The surface that this binder covered on its target, a zinc finger CGNR domain-containing protein from Actinomycetota, was a largely nonpolar patch assembled from helices, short strands, loops and the start of the chain. The binder, a 69-residue minibinder, lay across it using mainly its second and third helices.

Target sequence: MQLSSVTQSEIRVTLELAFQLANRATDDTLDIRQTLLDDGFSRAATASSASIHRVGRRLAQLTPLLRELHAMTTLDAAARINEELTELPIAPAIVEHDGVPAHIHWTPNTATFDDQVITDIVIALAQEVCEHGTARFGRCDAEGCDDLFYDATRNRSRRFCDDPRCASRTHTADHRARRKAGAP

Starting binder sequence: QTVEEIKREFREEFEKNKNTMDIVEFFKIFFSLLARLLESGNATEEDLASFVALFPVLYKELKAIQKRQ

A model of the two together, with the target as the first chain:
């Protein structure tokens, strides 16, 4: 497997994780450790509870930026991401773990787990903005929903978050509006 | 295009712009060259590791330049 394919795939996965956590930022029932494990952050298995809580707090601090990205120009997004990058312990190397193909680690082995997670997210944002600007950042079109999503469709045609009820409610409302508009 | 040609391009772009570039522009150059290396279809894991190893060398210098300003 080429490293570029892994980083391209990891960008999408990482950004989807970031938006999932941002969408659930106020949900006290969210299992942050399990969410990180499910998305490939294997160090979450042995991370301290304190580190997991720091991930949660730092994502909450990053959430205002994540919520604004879809409405920013590329230049404004890049400037905000530059501010975040300045504070991060960036020192990439190619690593290979047992059973995991060679890939880029952006933080040194001595970095805390929360530094690793936040750095990976901000670098994924930087790479996405460099390649596609803010065009793939979306907000759900459903009334009453403010969930964020990453739109990887070719035509950037995605309208809704992952909750199928958002699409269903909107299609039902659209159908009613067409019938009402057509009535004499 | 060989990894050595792409590494030379990274060094040249950095030397040309290092006094004025910010961190996002540094990343833009890095990711652009990484994508080109990988689109060649010929890069080995050793080539990728060699290219990525150049990042911390140049990044350390970039951060040092920015602290002087």
């Amino acid at each position: 497997m080429q490293l570029s394919s892994v980083t391209q795939s990891e960008i999408r996965v990482t950004l989807e994780l970031a938006f999932q956590l941002a969408n659930r930022a106020t949900d006290d029932t969210l299992d942050i450790r399990q969410t990180l494990l499910d998305d490939g952050f294997s160090r979450a298995a042995t991370a301290s509870s304190a580190s997991i809580h720091r991930v949660g707090r730092r994502l909450a601090q990053l959430t205002p930026l994540l919520r604004e990205l879809h409405a920013m120009t590329t230049l404004d997004a890049a400037a905000r991401i530059n501010e975040e990058l300045t504070e991060l312990p960036i020192a990439p190397a190619i690593v290979e773990h047992d059973g995991v193909p060679a890939h880029i680690h952006w933080t040194p082995n001595t970095a805390t787990f929360d530094d690793q997670v936040i750095t990976d997210i901000v670098i994924a944002l930087a790479q996405e903005v460099c390649e596609h600007g803010t065009a793939r950042f979306g907000r759900c079109d459903a009334e009453g929903c403010d969930d964020l999503f990453y739109d990887a469709t070719r035509n950037r045609s995605r309208r809704f978050c992952d909750d199928p009820r958002c699409a269903s409610r909107t299609h039902t409302a659209d159908h009613r509006a067409r019938r009402k508009a057509g009535a004499p | 295009q060989t990894v050595e040609e792409i590494k030379r391009e990274f060094r040249e772009e950095f030397e040309k712009n290092k006094n004025t570039m910010d961190i996002v522009e540094f990343f833009k150059i890095f990711f652009s060259l990484l994508a080109r290396l990988l689109e060649s279809g010929n890069a080995t894991e050793e080539d990728l590791a060699s290219f990525v190893a150049l990042f911390p060398v140049l990044y350390k210098e970039l951060k040092a330049i920015q602290k002087r300003q």

The structures and effects described here are computed predictions, plausible but never checked by measurement. Each round tested a mutation in the reference, meaning the best design up to that point.

For this binder, A49W was predicted to hinder binding severely. Ala49, in the third helix, had rested against the target's Ile94. With tryptophan there, the model could not place the binder reliably, so there were no new contacts to read. A likely explanation is that a space suited to a methyl group could not take an indole ring. Alanine stayed.

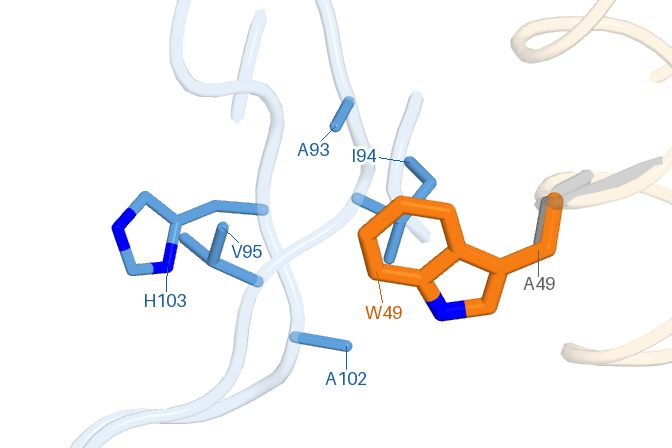
A49W laid onto the earlier design's pose near Ala93, Ile94 and Ala102, with the old side chain gray, the new one orange and the target's residues blue. Each close-up shows one of several predicted models, with close polar atoms joined by dashes; the discussion ignores those that don't recur across predictions.

The modelled interface with F55Y was far worse than that of the reference. Phe55, also in the third helix, had lain against the target's Ile90, Pro92 and Trp106, whereas the tyrosine variant had no dependable bound arrangement. Tyrosine adds only a hydroxyl, but that group needs room and a hydrogen-bonding partner, and these nonpolar surroundings may have offered neither. The mutation was dropped.

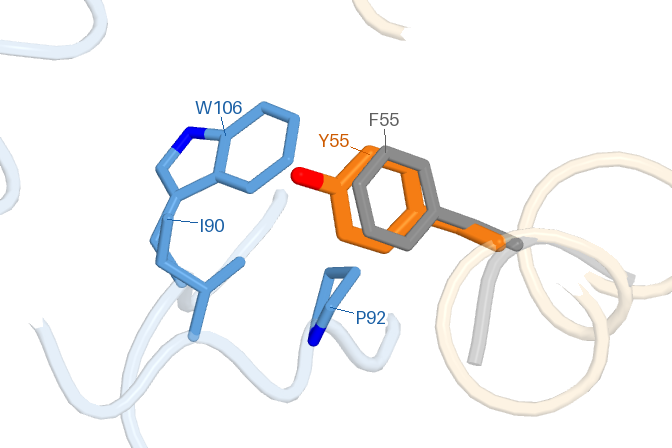
F55Y laid onto the earlier design's pose, with the target's Ile90, Pro92 and Trp106.

Introducing L38E into the binder raised its predicted affinity greatly. Leu38, in the second helix, had touched Leu3 and Ser4 near the start of the target chain. Glutamate kept those contacts, reached Gln2, and formed hydrogen bonds to the backbone of Leu3 and Ser4 and to the Ser4 side chain. Backbone groups at the start of a helix often lack partners, which probably made this spot more welcoming to a polar side chain than to leucine. The L38E variant became the reference.

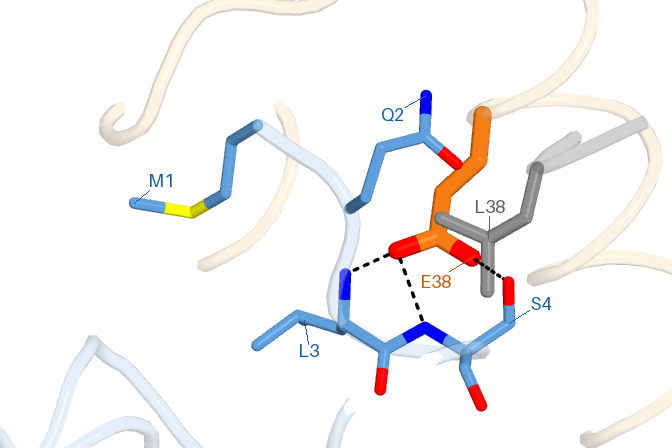
L38E beside the target's Met1, Gln2, Leu3 and Ser4.

In the next round, the E45R variant was expected to bind the target about as well as the reference. Glu45, in the third helix, had touched the target's Met1 and sat near the like charge of Glu96. Arginine replaced that apparent repulsion with a salt bridge to Glu96, though it no longer lay against Met1. Charge pairs exposed to water often contribute little, which may be why an attractive-looking change brought no gain. Glu45 was retained.

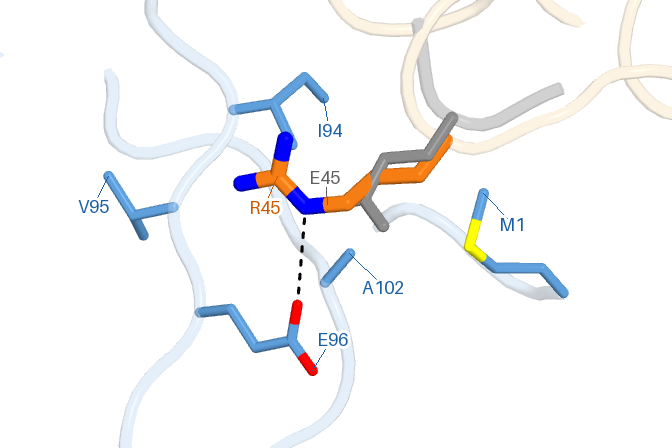
E45R with the target's Met1, Ile94, Glu96 and Ala102.

Engineered into the reference, V52L loosened predicted binding. Val52, in the third helix, had nestled among the target's Pro92, Ala93, Ile94 and Ile104. Leucine kept the rest but lost Pro92, and elsewhere the binder's Phe30 left Ile104 while its Leu48 picked up Ile94. The longer side chain seems to have disturbed the neighbouring packing in a site that compact valine already filled. The reference was unchanged.

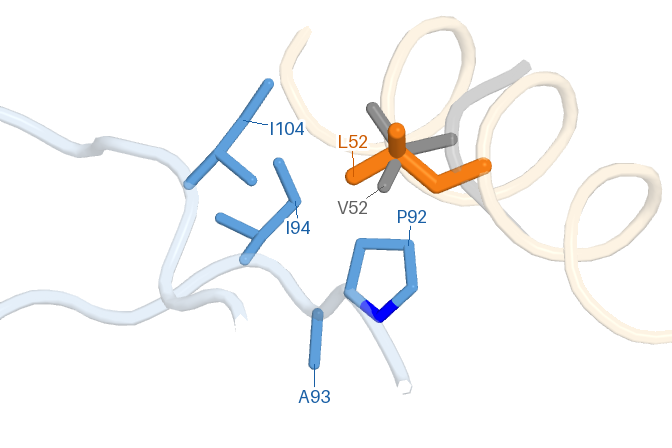
V52L among the target's Pro92, Ala93, Ile94 and Ile104.

F31N was predicted to be a major hindrance to binding. From the second helix, Phe31 had pressed against the target's Trp106 and Gln127, while asparagine only grazed Gln127 and Cys130. The binder's Phe30 also lost Ile104 and Trp106, and its Leu48 lost Leu3, although its Leu34 now reached that residue. A small polar amide evidently could not replace the broad ring, which may have supported its neighbours as well as touching the target. Phe31 stayed.

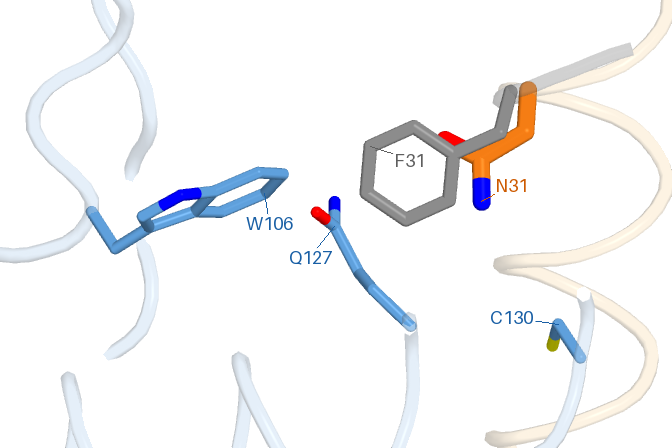
F31N with the target's Trp106, Gln127 and Cys130.

With D22T, the computed interface was better than that of the reference. Asp22, in the loop leading into the second helix, had touched the target's Asn82 and formed a hydrogen bond with it. Threonine made only glancing contact with Asn82, and the binder's Leu48 lost its contact with Met1. These changes do not explain the improvement, but they suggest that the aspartate's hydrogen bond was dispensable. D22T was carried forward alongside L38E.

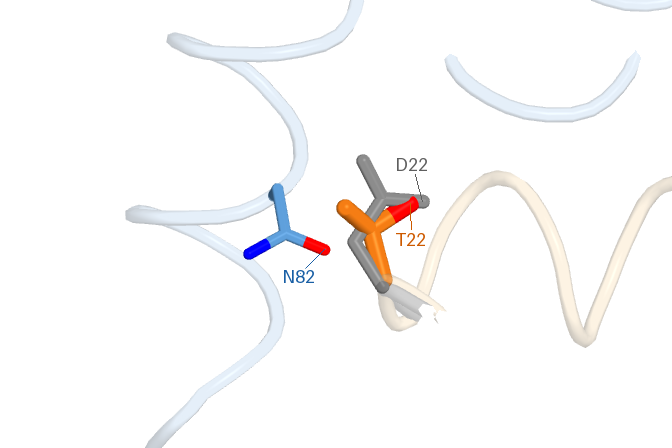
D22T next to the target's Asn82.

Introducing K63R left the predicted affinity about where it was. Lys63, late in the third helix, had donated a hydrogen bond to the backbone of the target's Thr86. Arginine made the same bond and added some packing against Thr86, while the binder's Glu45 lost touch with Ala102. Either long, positively charged donor appeared able to do this job, and lysine was kept.

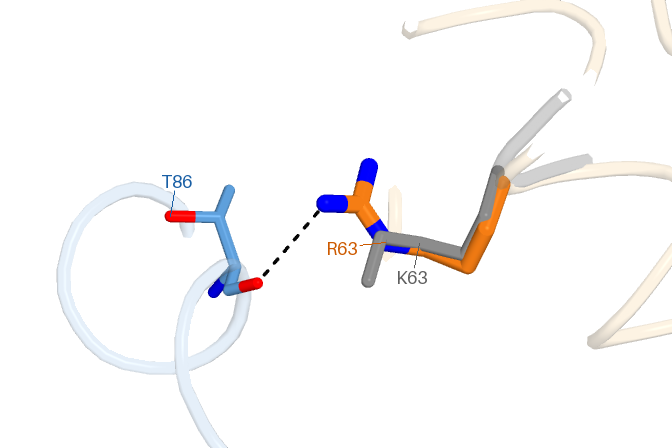
K63R beside the target's Thr86.

The K28N variant was likewise expected to bind about as well as the reference. Lys28, in the second helix, had leaned on the target's Cys130, and asparagine did the same. Since a shorter, uncharged side chain served equally well, neither the reach nor the charge of lysine seemed important here. The mutation was not adopted.

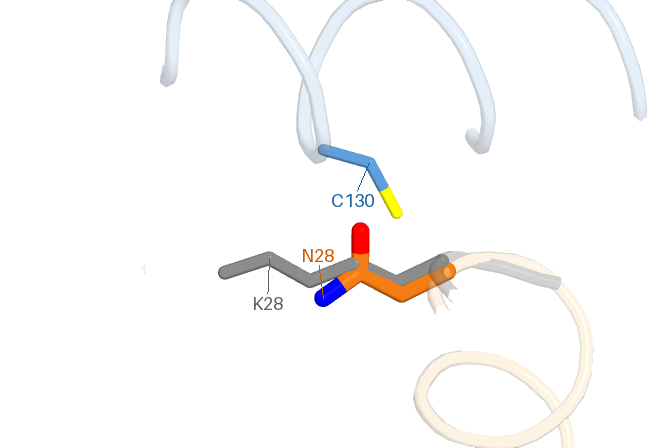
K28N beside the target's Cys130.

Built into the reference, V24L preserved binding in the model. Val24, near the start of the second helix, had sat against the target's Ala78, Ile81 and Asn82. Leucine kept Ala78 and the backbone hydrogen bond to Asn82, but traded packing on Ile81 and Asn82 for Ala126 and Cys130; the binder's Leu48 also regained Met1. This looked like an even exchange of surface. The same substitution that had been costly at position 52 was thus tolerated here, though valine stayed.

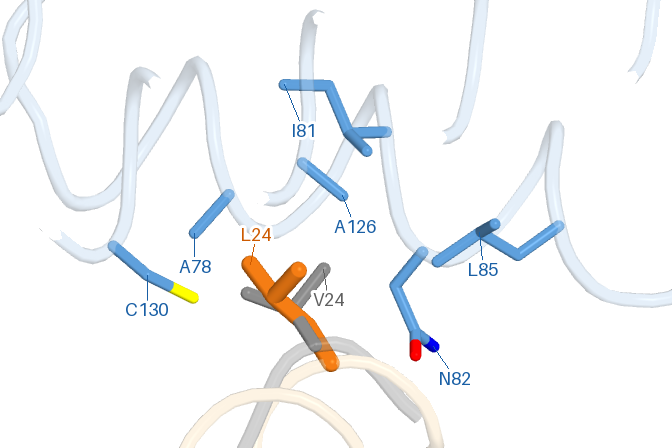
V24L among the target's Ala78, Ile81, Asn82, Leu85, Ala126 and Cys130.

For this binder, I23V was predicted to hinder binding badly. Ile23, at the start of the second helix, had packed against the target's Leu85 and Thr86 and made a backbone hydrogen bond to Asn82. Valine held on to Leu85 alone. It is shorter by just one carbon, but that extra reach may have seated the end of the helix so that its backbone could meet Asn82. Isoleucine was retained.

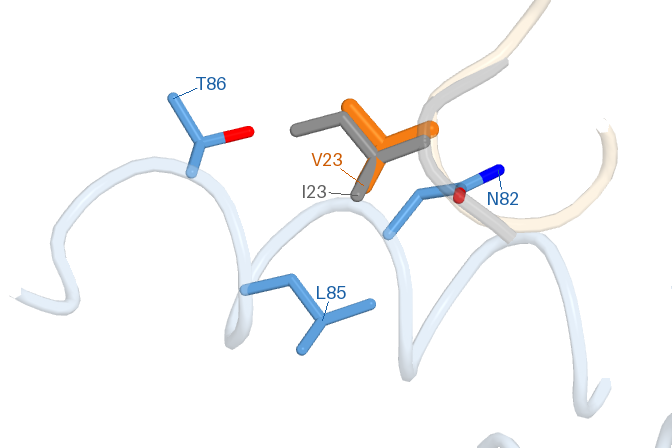
I23V with the target's Asn82, Leu85 and Thr86.

The interface modelled for F30N was much poorer than that of the reference. Phe30, in the second helix, had covered the target's Ile104 and Trp106, whereas asparagine made no lasting contact with the target. The third helix was affected too: Ala49 lost Ile94 and Val52 lost Ile104, although Leu48 gained Ile94. As at position 31, removing the ring probably left a gap in the nonpolar centre that an amide could not fill. The mutation was discarded.

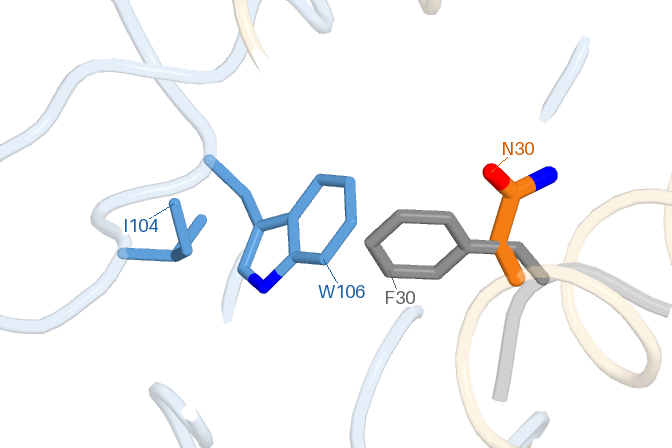
F30N near the target's Ile104 and Trp106.

Introducing E38Q kept the predicted affinity roughly level. Glutamine still lay against the target's Leu3 and Ser4, but without the hydrogen bonds that Glu38 had made to them. Elsewhere, the binder's Leu48 gained Met1 and its Glu45 lost Ala102. This result refined the lesson of L38E, because neither the negative charge nor those particular bonds appeared essential. What glutamate and glutamine share, a polar tip on a side chain of similar length, is the likelier advantage over leucine. Glu38 remained in the reference.

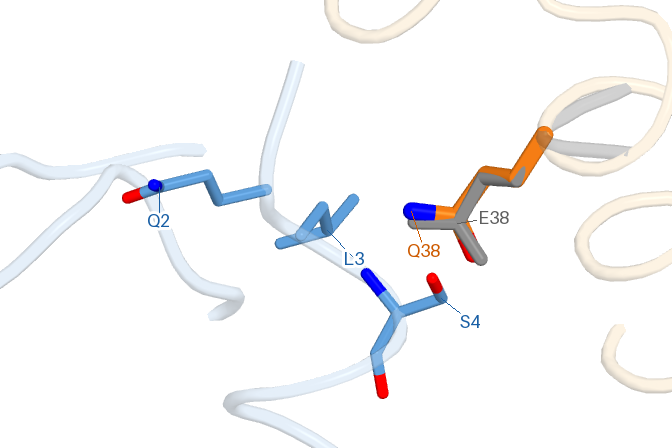
E38Q with the target's Gln2, Leu3 and Ser4.

The F27Y variant was expected to bind the target far less well. Phe27, in the second helix, had fitted into a pocket formed by the target's Leu85, Ile90, Trp106 and Ile123. Tyrosine kept Leu85 and Ile123 and reached Ala126, but lost Ile90 and Trp106. The pocket apparently could not accommodate the added hydroxyl without displacing the ring, and phenylalanine stayed.

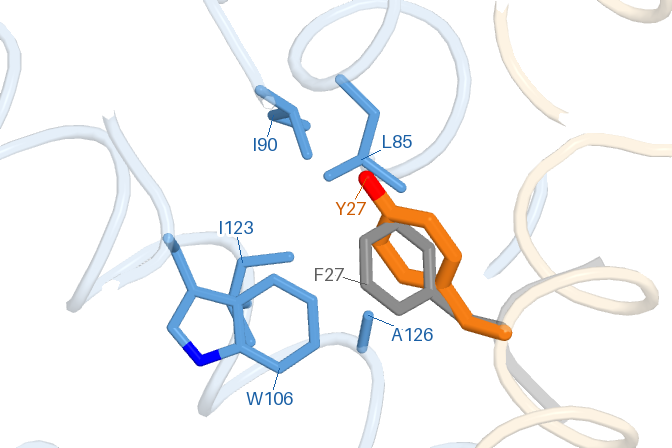
F27Y among the target's Leu85, Ile90, Trp106, Ile123 and Ala126.

Engineered into the reference, F27W loosened predicted binding sharply. Tryptophan touched the same target residues as phenylalanine, but the binder's Ile23 lost its backbone hydrogen bond to Asn82 and its Val24 lost Ile81. The larger ring may have pushed the start of the helix out of position. Together with F27Y, this suggested a pocket closely matched to phenylalanine, with little room for anything larger or more polar. Phe27 was kept.

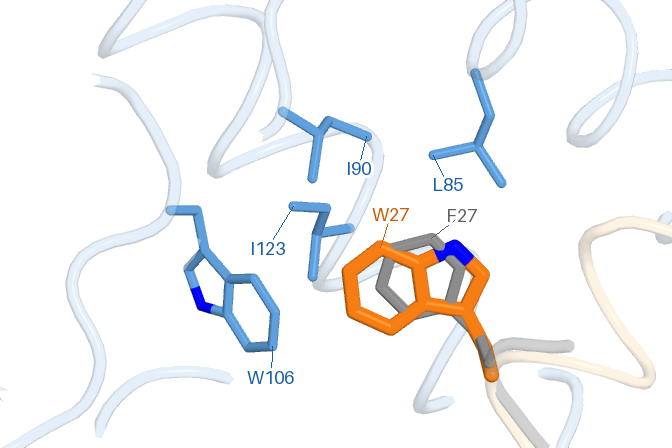
F27W with the target's Leu85, Ile90, Trp106 and Ile123.

P56N was predicted to help binding. Pro56, within the third helix, had touched the target's Pro92. Asparagine kept that contact, added Ala91 and formed a hydrogen bond to the Pro92 backbone, although the binder's Ala49 lost Ile94. The amide plausibly satisfied an available backbone carbonyl in the target's loop. Removing a proline from a helix may also have eased strain, and this round could not separate the two effects. P56N was carried forward.

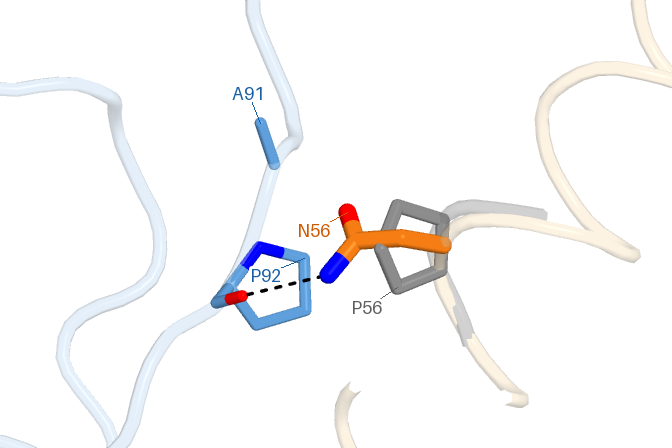
P56N beside the target's Ala91 and Pro92.

The best design overall carried D22T+L38E+P56N. It was predicted to bind far better than the starting design, and its interface was modelled with confidence.

Final binder sequence: QTVEEIKREFREEFEKNKNTMTIVEFFKIFFSLLARLEESGNATEEDLASFVALFNVLYKELKAIQKRQ

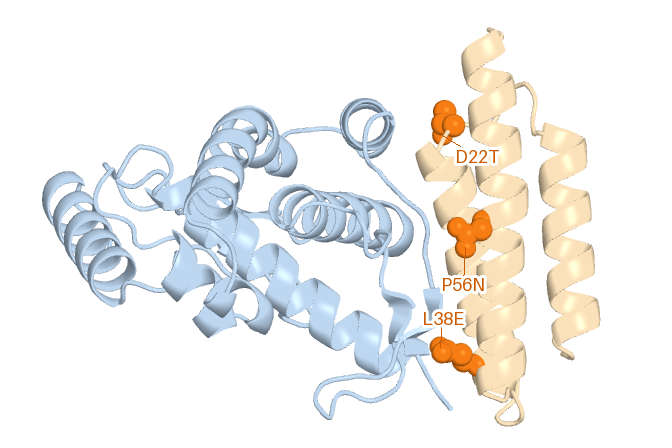
The whole final complex, with the target pale blue, the binder pale orange and the side chains that differ from the start shown as orange spheres.

Taken together, the predictions favored a closely fitted nonpolar centre. Phenylalanines at binder positions 27, 30, 31 and 55 gathered around the target's Trp106. Isoleucine at 23 lay against Leu85 with its backbone bonded to Asn82, and compact valine at 52 and alanine at 49 suited the strand around Ile94. Around this centre, the predictions favored polar side chains: glutamate or glutamine at 38 by Leu3 and Ser4, asparagine at 56 by the Pro92 backbone, and threonine over aspartate at 22. Positions 24, 28, 45 and 63 accepted the alternatives tried without gain, even when a salt bridge formed. The changes to avoid, according to the model, were extra bulk at 27, 49 or 52, a hydroxyl on the ring at 27 or 55, a shorter side chain at 23, and a small polar residue in place of the ring at 30 or 31.